# Editing a minibinder against ApaG

The target is the protein ApaG from Sphingosinicellaceae, or possibly one domain of it: MPGLFSAVATTEGISVRVQPRYAADQSDPANGHWVWHYHIRVENGSGMEVQLIDRHWIITDGHGVRKDVMGEGVVGEQPVIAPGGSYDYVSGCPLATPMGYMVGRFGMVDGGGRRFEVAIPGFDLLSPDAKGAAN

The starting design is an 81-residue helical minibinder: NDDDEELERELQEILPDIFIVLFDAMPELAVRLFRKFIELLRRARNPRERIAAIRETIREIFSKVPPKLAKQIIEFVKRQR

Predicted complex (target, then binder):
């Protein structure tokens, strides 16, 4: 299965790329605190202007507990993305387990005023304290 | 004692939910306040001091976030119960 550097999903010509990174310098595993940052890139290949309106994250920790985080915009913005353009931002997720995963959706509006949702691809949050698998 | 240990457990369940919302909405502020919290926690020697660290962290978060985000945080925390 081809895993690019990050997870990617495309909806109606809008591609969402995610690259998570474990933040060891901001984590404290001895006290049960793990932090990741994730870089999001939204690329508009649709041919029309789109605006990101809101987001909905489903966050699952290593115990299987699911939590939904919803809100307007991303990092305080509702970016307008021109045809052929892109928008990048970095945000973060703290967990009380050494692993978890996230998946989500962006609410968008196109140039004709139509509301639609764009998938944010699911991705793992992994730390050295997780199974660490083959490593 | 038992009362302090129970309060600490309750606060330890609430604070992570606050940070989940904060990291998503205001990542730079979240990093600074989380780092400060970790430093306070590392110096704490007993449940009472850990409670104090958590309470101070919560107070500082709510003093620095916009009212709309404060409401979002409170609503999110209530939903997890």
């Amino acid at each position: 299965m081809p895993g690019l550097f990050s997870a990617v999903a495309t909806t109606e010509g809008i591609s969402v790329r995610v690259q998570p990174r474990y933040a060891a310098d901001q984590s404290d595993p001895a006290n049960g605190h793990w932090v990741w940052h994730y870089h999001i890139r939204v690329e508009n290949g649709s041919g029309m202007e789109v605006q990101l309106i809101d987001r909905h994250w489903i966050i699952t920790d290593g115990h299987g507990v699911r939590k939904d985080v919803m809100g307007e915009g991303v990092v305080g913005e509702q970016p307008v993305i021109a045809p052929g353009g892109s928008y990048d931002y970095v945000s973060g997720c703290p967990l009380a387990t050494p692993m978890g995963y996230m998946v989500g959706r962006f609410g968008m509006v196109d140039g004709g005023g139509r509301r639609f949702e764009v998938a944010i691809p699911g991705f793992d949050l992994l730390s050295p304290d997780a199974k660490g698998a083959a490593n | 004692n038992d009362d302090d240990e129970e309060l600490e457990r309750e606060l330890q369940e609430i604070l992570p939910d606050i940070f989940i919302v904060l990291f998503d909405a205001m990542p730079e502020l979240a990093v600074r306040l989380f780092r400060k919290f970790i430093e306070l926690l590392r110096r704490a020697r007993n449940p009472r001091e850990r409670i104090a660290a958590i309470r101070e962290t919560i107070r500082e978060i709510f003093s620095k976030v916009p009212p709309k985000l404060a409401k979002q945080i409170i609503e999110f925390v209530k939903r997890q119960r």

The site is mostly strands and loops. The binder's first helix sets F23 against target V35, G92 and P94, and D24 against target Y38, R55 and W57. Its second helix runs past target Q26, D28 and H33, while its fourth follows the target from K67 to E72.

All structures and outcomes here are computed estimates, not measurements. Every edit is to the binder, and each variant is made from and compared with the best design so far.

## F23Y

F23Y leaves the binder far weaker in the prediction. The original phenylalanine, in helix 1, rests on target V35, G92 and P94, but with tyrosine there is no reliable bound structure. The added hydroxyl may be hard to accommodate on this largely nonpolar patch. F23 stays.

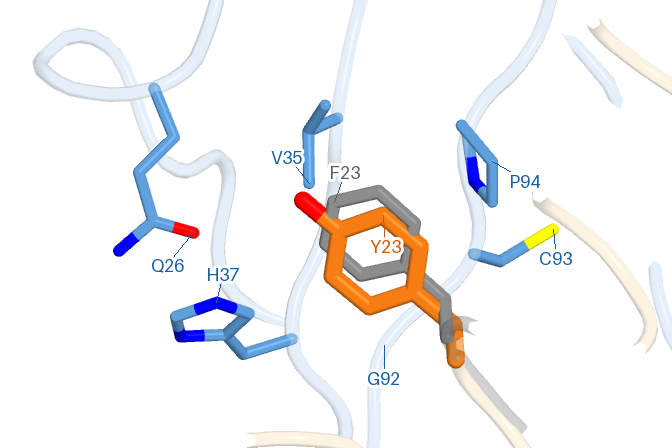
F23Y near target V35, G92 and P94, with the old side chain in gray, the new one in orange and target residues in blue. Here and below, any dashes link polar atoms that lie close in one sampled model; the text counts only contacts that most of the models share.

## D17W and D24F

Against the best design so far, D17W with D24F is predicted to be much worse. In helix 1, D17 forms a salt bridge with target K67, while D24 forms one with target R55 and hydrogen-bonds to Y38 and W57. The variant has no dependable docked position. Aromatic rings cannot replace those charge pairs, a likely cause, though the blame cannot be divided between the edits. Both are dropped.

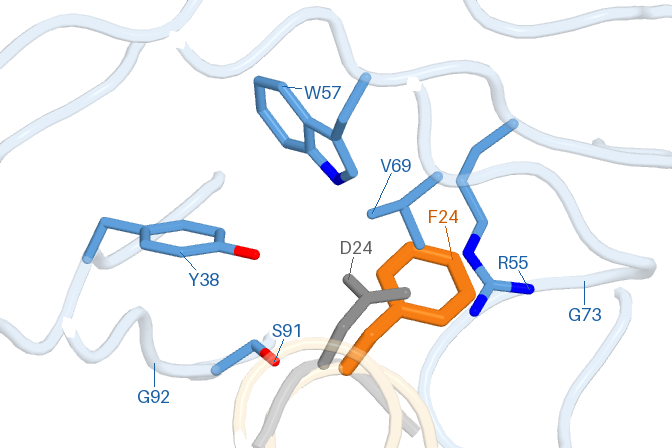
D24F laid onto the earlier design's pose, near target Y38, R55 and W57.

## Q72R

Q72R brings a large loss in computed affinity. The glutamine, in helix 4, hydrogen-bonds to the backbone of target M70; with arginine, the binder's placement becomes uncertain. Target R55 is nearby, so repulsion between positive charges is a plausible reason. The edit is discarded.

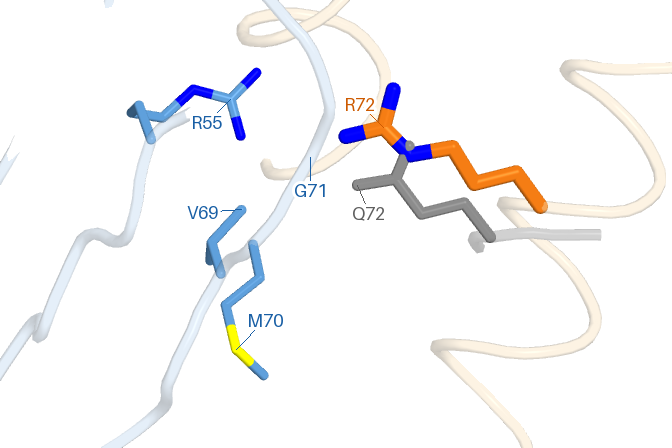
Q72R near target R55 and M70.

## F76Y

With F76Y, affinity will probably decrease. F76, in helix 4, lies across target K67, D68 and V69, whereas tyrosine keeps only V69. Binder Q80 also loses its packing against target K67. The hydroxyl perhaps shifts the ring out of a snug fit, and F76 is retained.

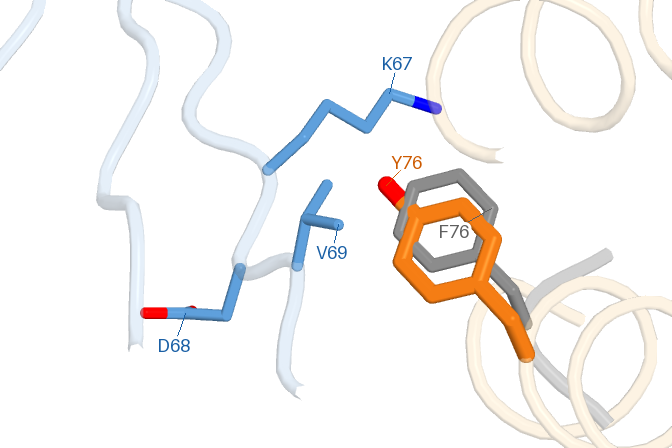
F76Y beside target K67, D68 and V69.

## L41E and Q72R

L41E and Q72R together leave a much weaker binder, as modelled. L41, in helix 2, only grazes target H33, and Q72 bonds to the target's M70 backbone. The variant yields no trustworthy complex. Since Q72R alone does similar damage, this says little about L41E. Neither is kept.

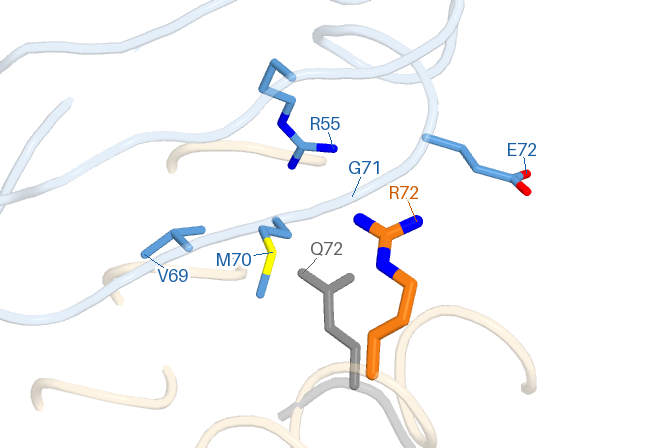
Q72R near target R55, M70 and E72.

## R35K

Compared with the best design so far, R35K is predicted to bind better. The arginine, in helix 2, brushes target D25 and Q26, and the lysine brushes only Q26. The positive charge is unchanged, and these faint contacts do not explain the gain. K35 is carried forward.

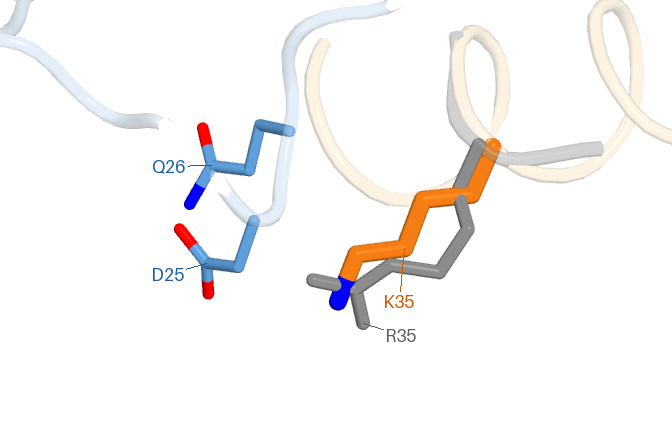
R35K near target D25 and Q26.

## F23N

F23N produces a steep loss in expected affinity. Besides covering target V35, G92 and P94, F23 makes backbone hydrogen bonds with target S91 and G92. With asparagine, no convincing complex forms. A small polar side chain presumably cannot supply the ring's nonpolar surface, and as with tyrosine, polarity seems unwelcome here. F23 remains.

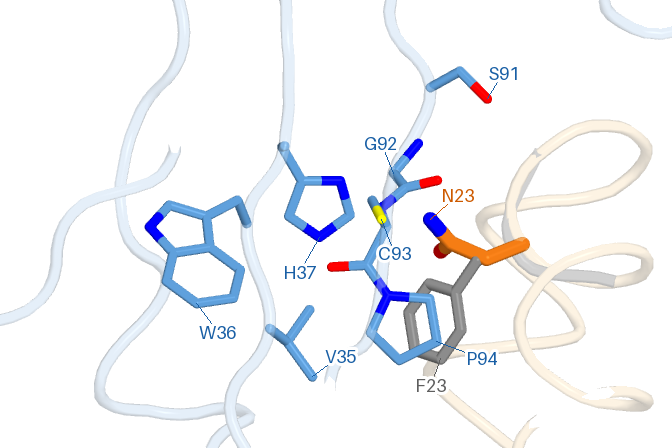
F23N laid onto the earlier design's pose, near target V35, G92 and P94.

## F23W and P27F

With F23W and P27F, affinity is likely to fall. Tryptophan still covers target V35, G92 and P94, and also reaches Q26. In helix 2, P27 sits against target V75 and S91, while its replacement meets H37, V90 and S91.

Meanwhile, binder D24 loses its hydrogen bonds with target Y38 and S91. The bulkier pair may be displacing this neighbor, though neither edit can be singled out. Both are set aside.

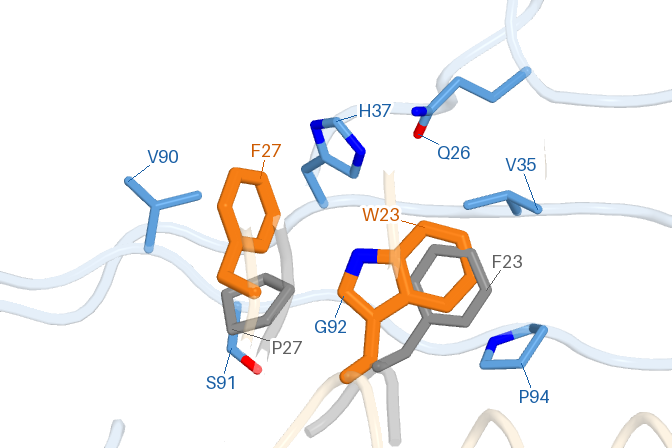
F23W and P27F among target V35, H37, S91 and P94.

## I38H and L41Y

I38H and L41Y make for a stronger binder in the prediction. Both lie in helix 2, facing a polar target loop. Histidine preserves the isoleucine's packing on target D28 and H33 and adds a hydrogen bond to H33. Where L41 only skimmed target H33, tyrosine rests against N31.

Rings with polar groups plausibly suit this loop better than plain hydrocarbon does. The credit belongs to the pair, and both edits are carried forward.

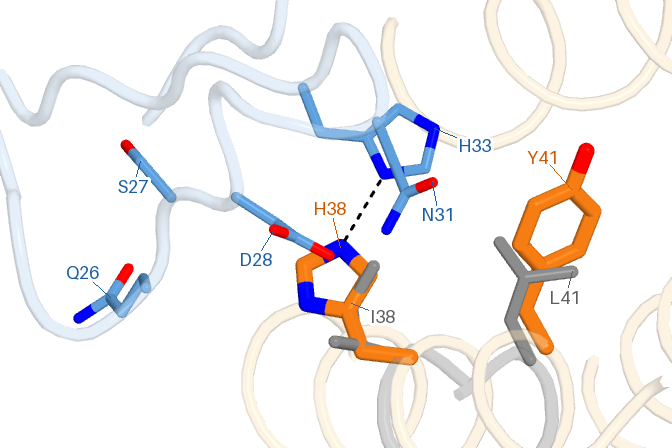
I38H and L41Y beside target D28, N31 and H33.

## Q72E

Relative to the best design so far, Q72E comes out better in computed binding. The glutamine's hydrogen bond to the target's M70 backbone gives way to packing on M70 and a salt bridge with target R55. Backbone hydrogen bonds also appear between binder D24 and target G92, and from binder R79 to target D68.

A negative charge is chemically at home beside R55, but with several contacts shifting, the gain need not come from the bridge. The edit is kept.

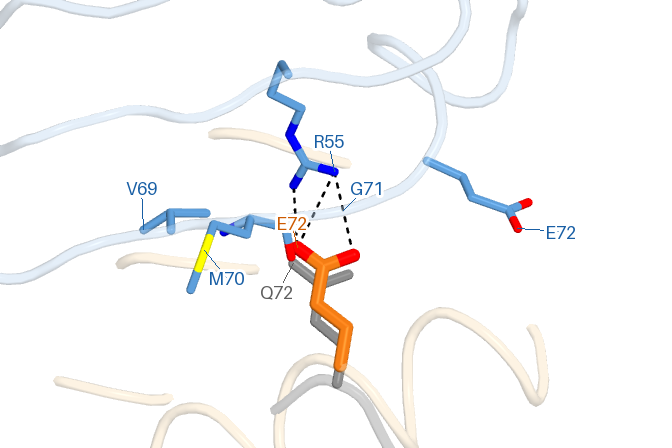
Q72E near target R55 and M70.

## P16L

P16L gives a gain in predicted affinity. The proline, in helix 1, has no lasting contact with the target, while leucine packs against target P94, L95 and A96. Binder Y41's contact with target N31, which comes and goes, is present again, and binder F23 loses its backbone bond with target S91.

Leucine probably helps by extending the nonpolar contact around P94, and removing a proline may also steady the helix. L16 joins the design.

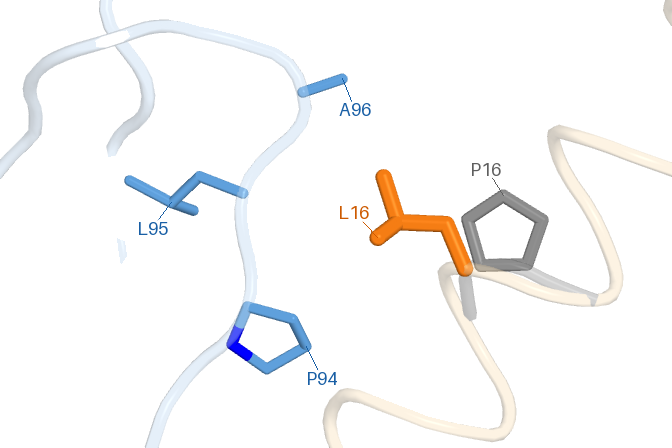
P16L against target P94, L95 and A96.

## F37M

With F37M, affinity will probably stay about the same. Either side chain at this helix 2 position makes only glancing contact with target H33, which may be why the swap matters little. Binder Y41 slips off target N31 at no evident cost. F37 stays.

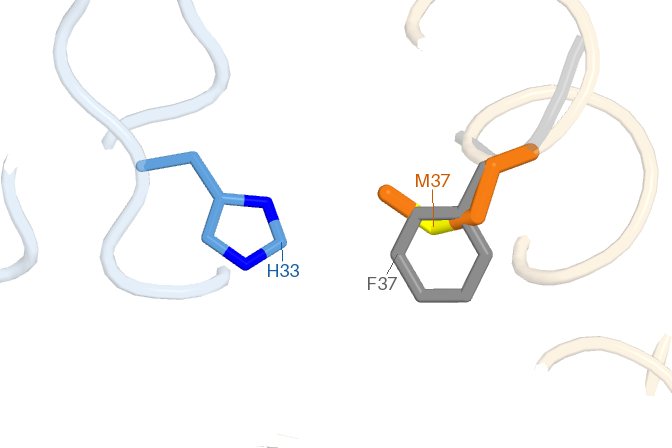
F37M near target H33.

## D24E and F76L

D24E with F76L leaves a far weaker binder by prediction. The longer glutamate still hydrogen-bonds to target Y38 and W57 and adds Y89, but it only packs against R55, without the salt bridge. Leucine scarcely reaches target D68 and V69, where F76 lay across K67 to V69.

Binder D17 and I20 gain packing, but binder F23 loses target H37 and its backbone bond with G92, and binder P27 loses target S91. The interface appears to shift, and the new contacts do not compensate. Either edit could be responsible, and both are dropped.

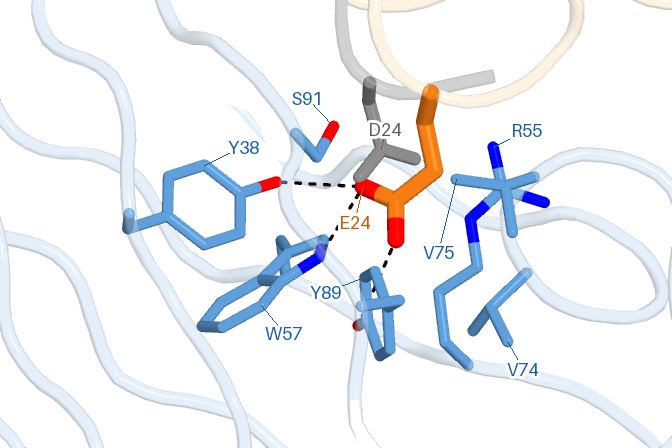
D24E among target Y38, R55, W57 and Y89.

## K68N

Set against the best design so far, K68N is predicted to be roughly equivalent. K68, in helix 4, forms a salt bridge with the target's E72, while asparagine has no persistent partner. The bridge seems to be worth little, as is common when water competes for the charges. K68 stays.

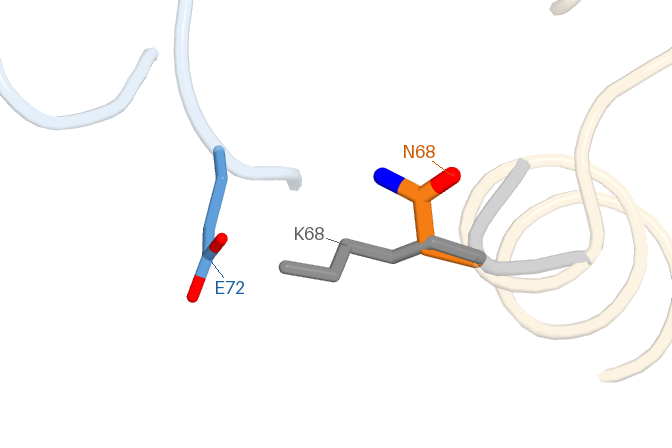
K68N near the target's E72.

## K68H

K68H brings no real change in modelled affinity. Histidine also gives up the bridge to the target's E72 and finds no stable replacement, further suggesting that this pairing is dispensable. The edit is not adopted.

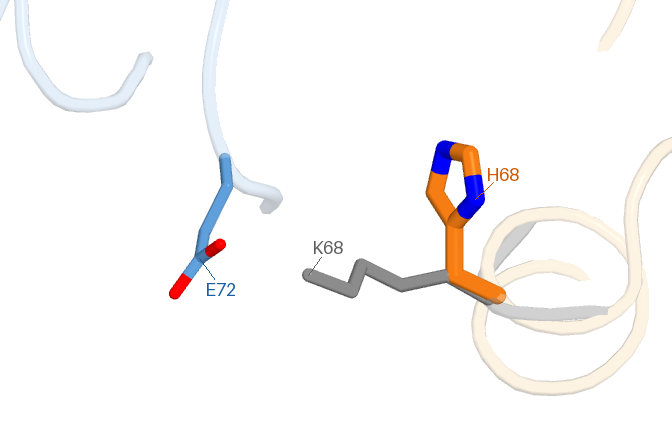
K68H near the target's E72.

## E72P

With E72P, affinity is expected to hold about level. The binder's glutamate loses its bridge to target R55, and proline makes no consistent contact. Binder K68 also parts from the target's E72, while binder F23 regains its backbone bond with target S91 and binder F37 settles on target H33.

Those gains may offset the losses, but the bridge from position 72 does not appear essential. The binder keeps E72.

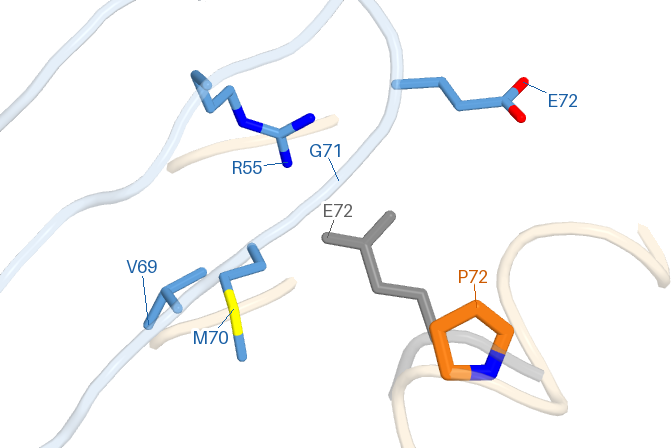
E72P near target R55 and M70.

## F19L and Y41H

F19L and Y41H leave a binder predicted to be about equally good. In helix 1, position 19 just grazes target P94 with either side chain. Histidine at 41 meets target N31 more lightly than tyrosine does, and binder L16 loses target A96. These contacts look peripheral, and neither edit is carried forward.

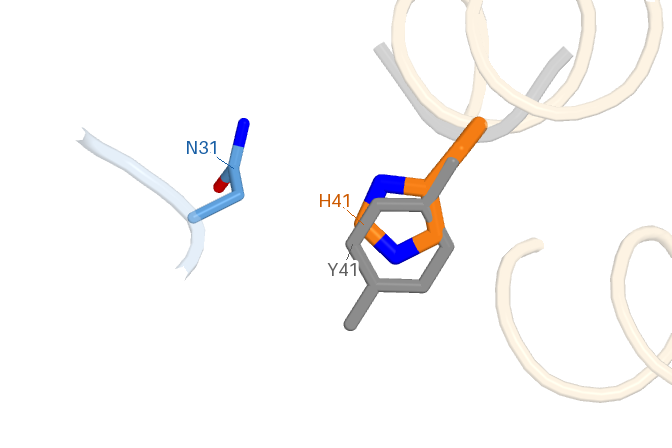
Y41H near target N31.

## E72Q

Against the best design so far, E72Q is about even in computed binding. The restored glutamine trades the bridge with target R55 for its old hydrogen bond to the M70 backbone. Binder Q12 and F37 gain contacts with target H33, and binder F23 recovers its backbone bond with target S91.

The earlier advantage of glutamate does not reappear now that L16 is present, so it may depend on context. The binder keeps E72.

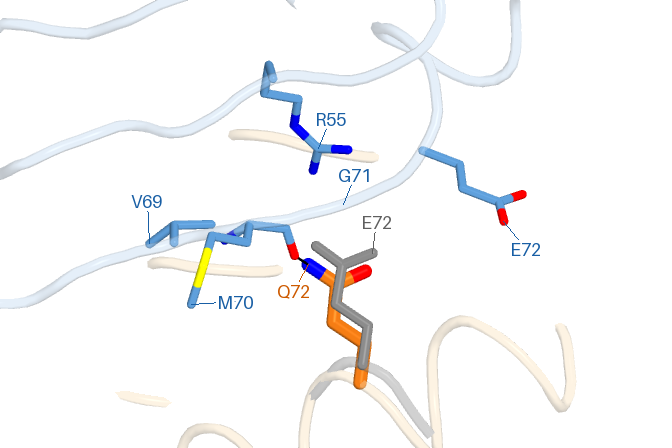
E72Q near target R55 and M70.

## The final design

The best design overall carries P16L, R35K, I38H, L41Y and Q72E. It has a confidently modelled interface and is predicted to bind far better than the start.

Its sequence is: NDDDEELERELQEILLDIFIVLFDAMPELAVRLFKKFHELYRRARNPRERIAAIRETIREIFSKVPPKLAKEIIEFVKRQR

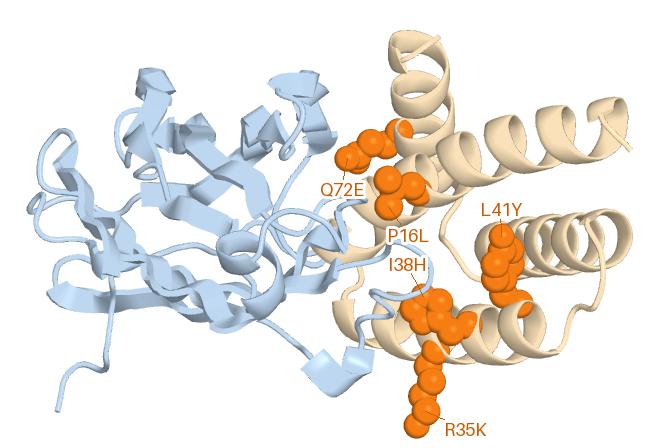
The final complex, with the target in pale blue, the binder in pale orange and side chains that differ from the start as orange spheres.

## What ApaG wants from a binder

The predictions favor phenylalanine at binder position 23, over target V35, G92 and P94, with leucine at 16 extending the nonpolar contact to target L95 and A96. They favor aspartate at 24, facing target Y38, R55 and W57, although it was only changed alongside other edits. Phenylalanine at 76 is preferred along target K67 to V69.

Toward the target's D28 to H33 loop, they favor histidine at binder position 38 paired with a polar ring at 41. Lysine at 35 is preferred for unclear reasons. Binder positions 19, 37 and 68 look tolerant, and 72 accepts glutamate, glutamine or proline.

The predictions argue against tyrosine or asparagine at 23, tyrosine at 76, arginine at 72, and paired bulky replacements at 17 and 24 or at 23 and 27.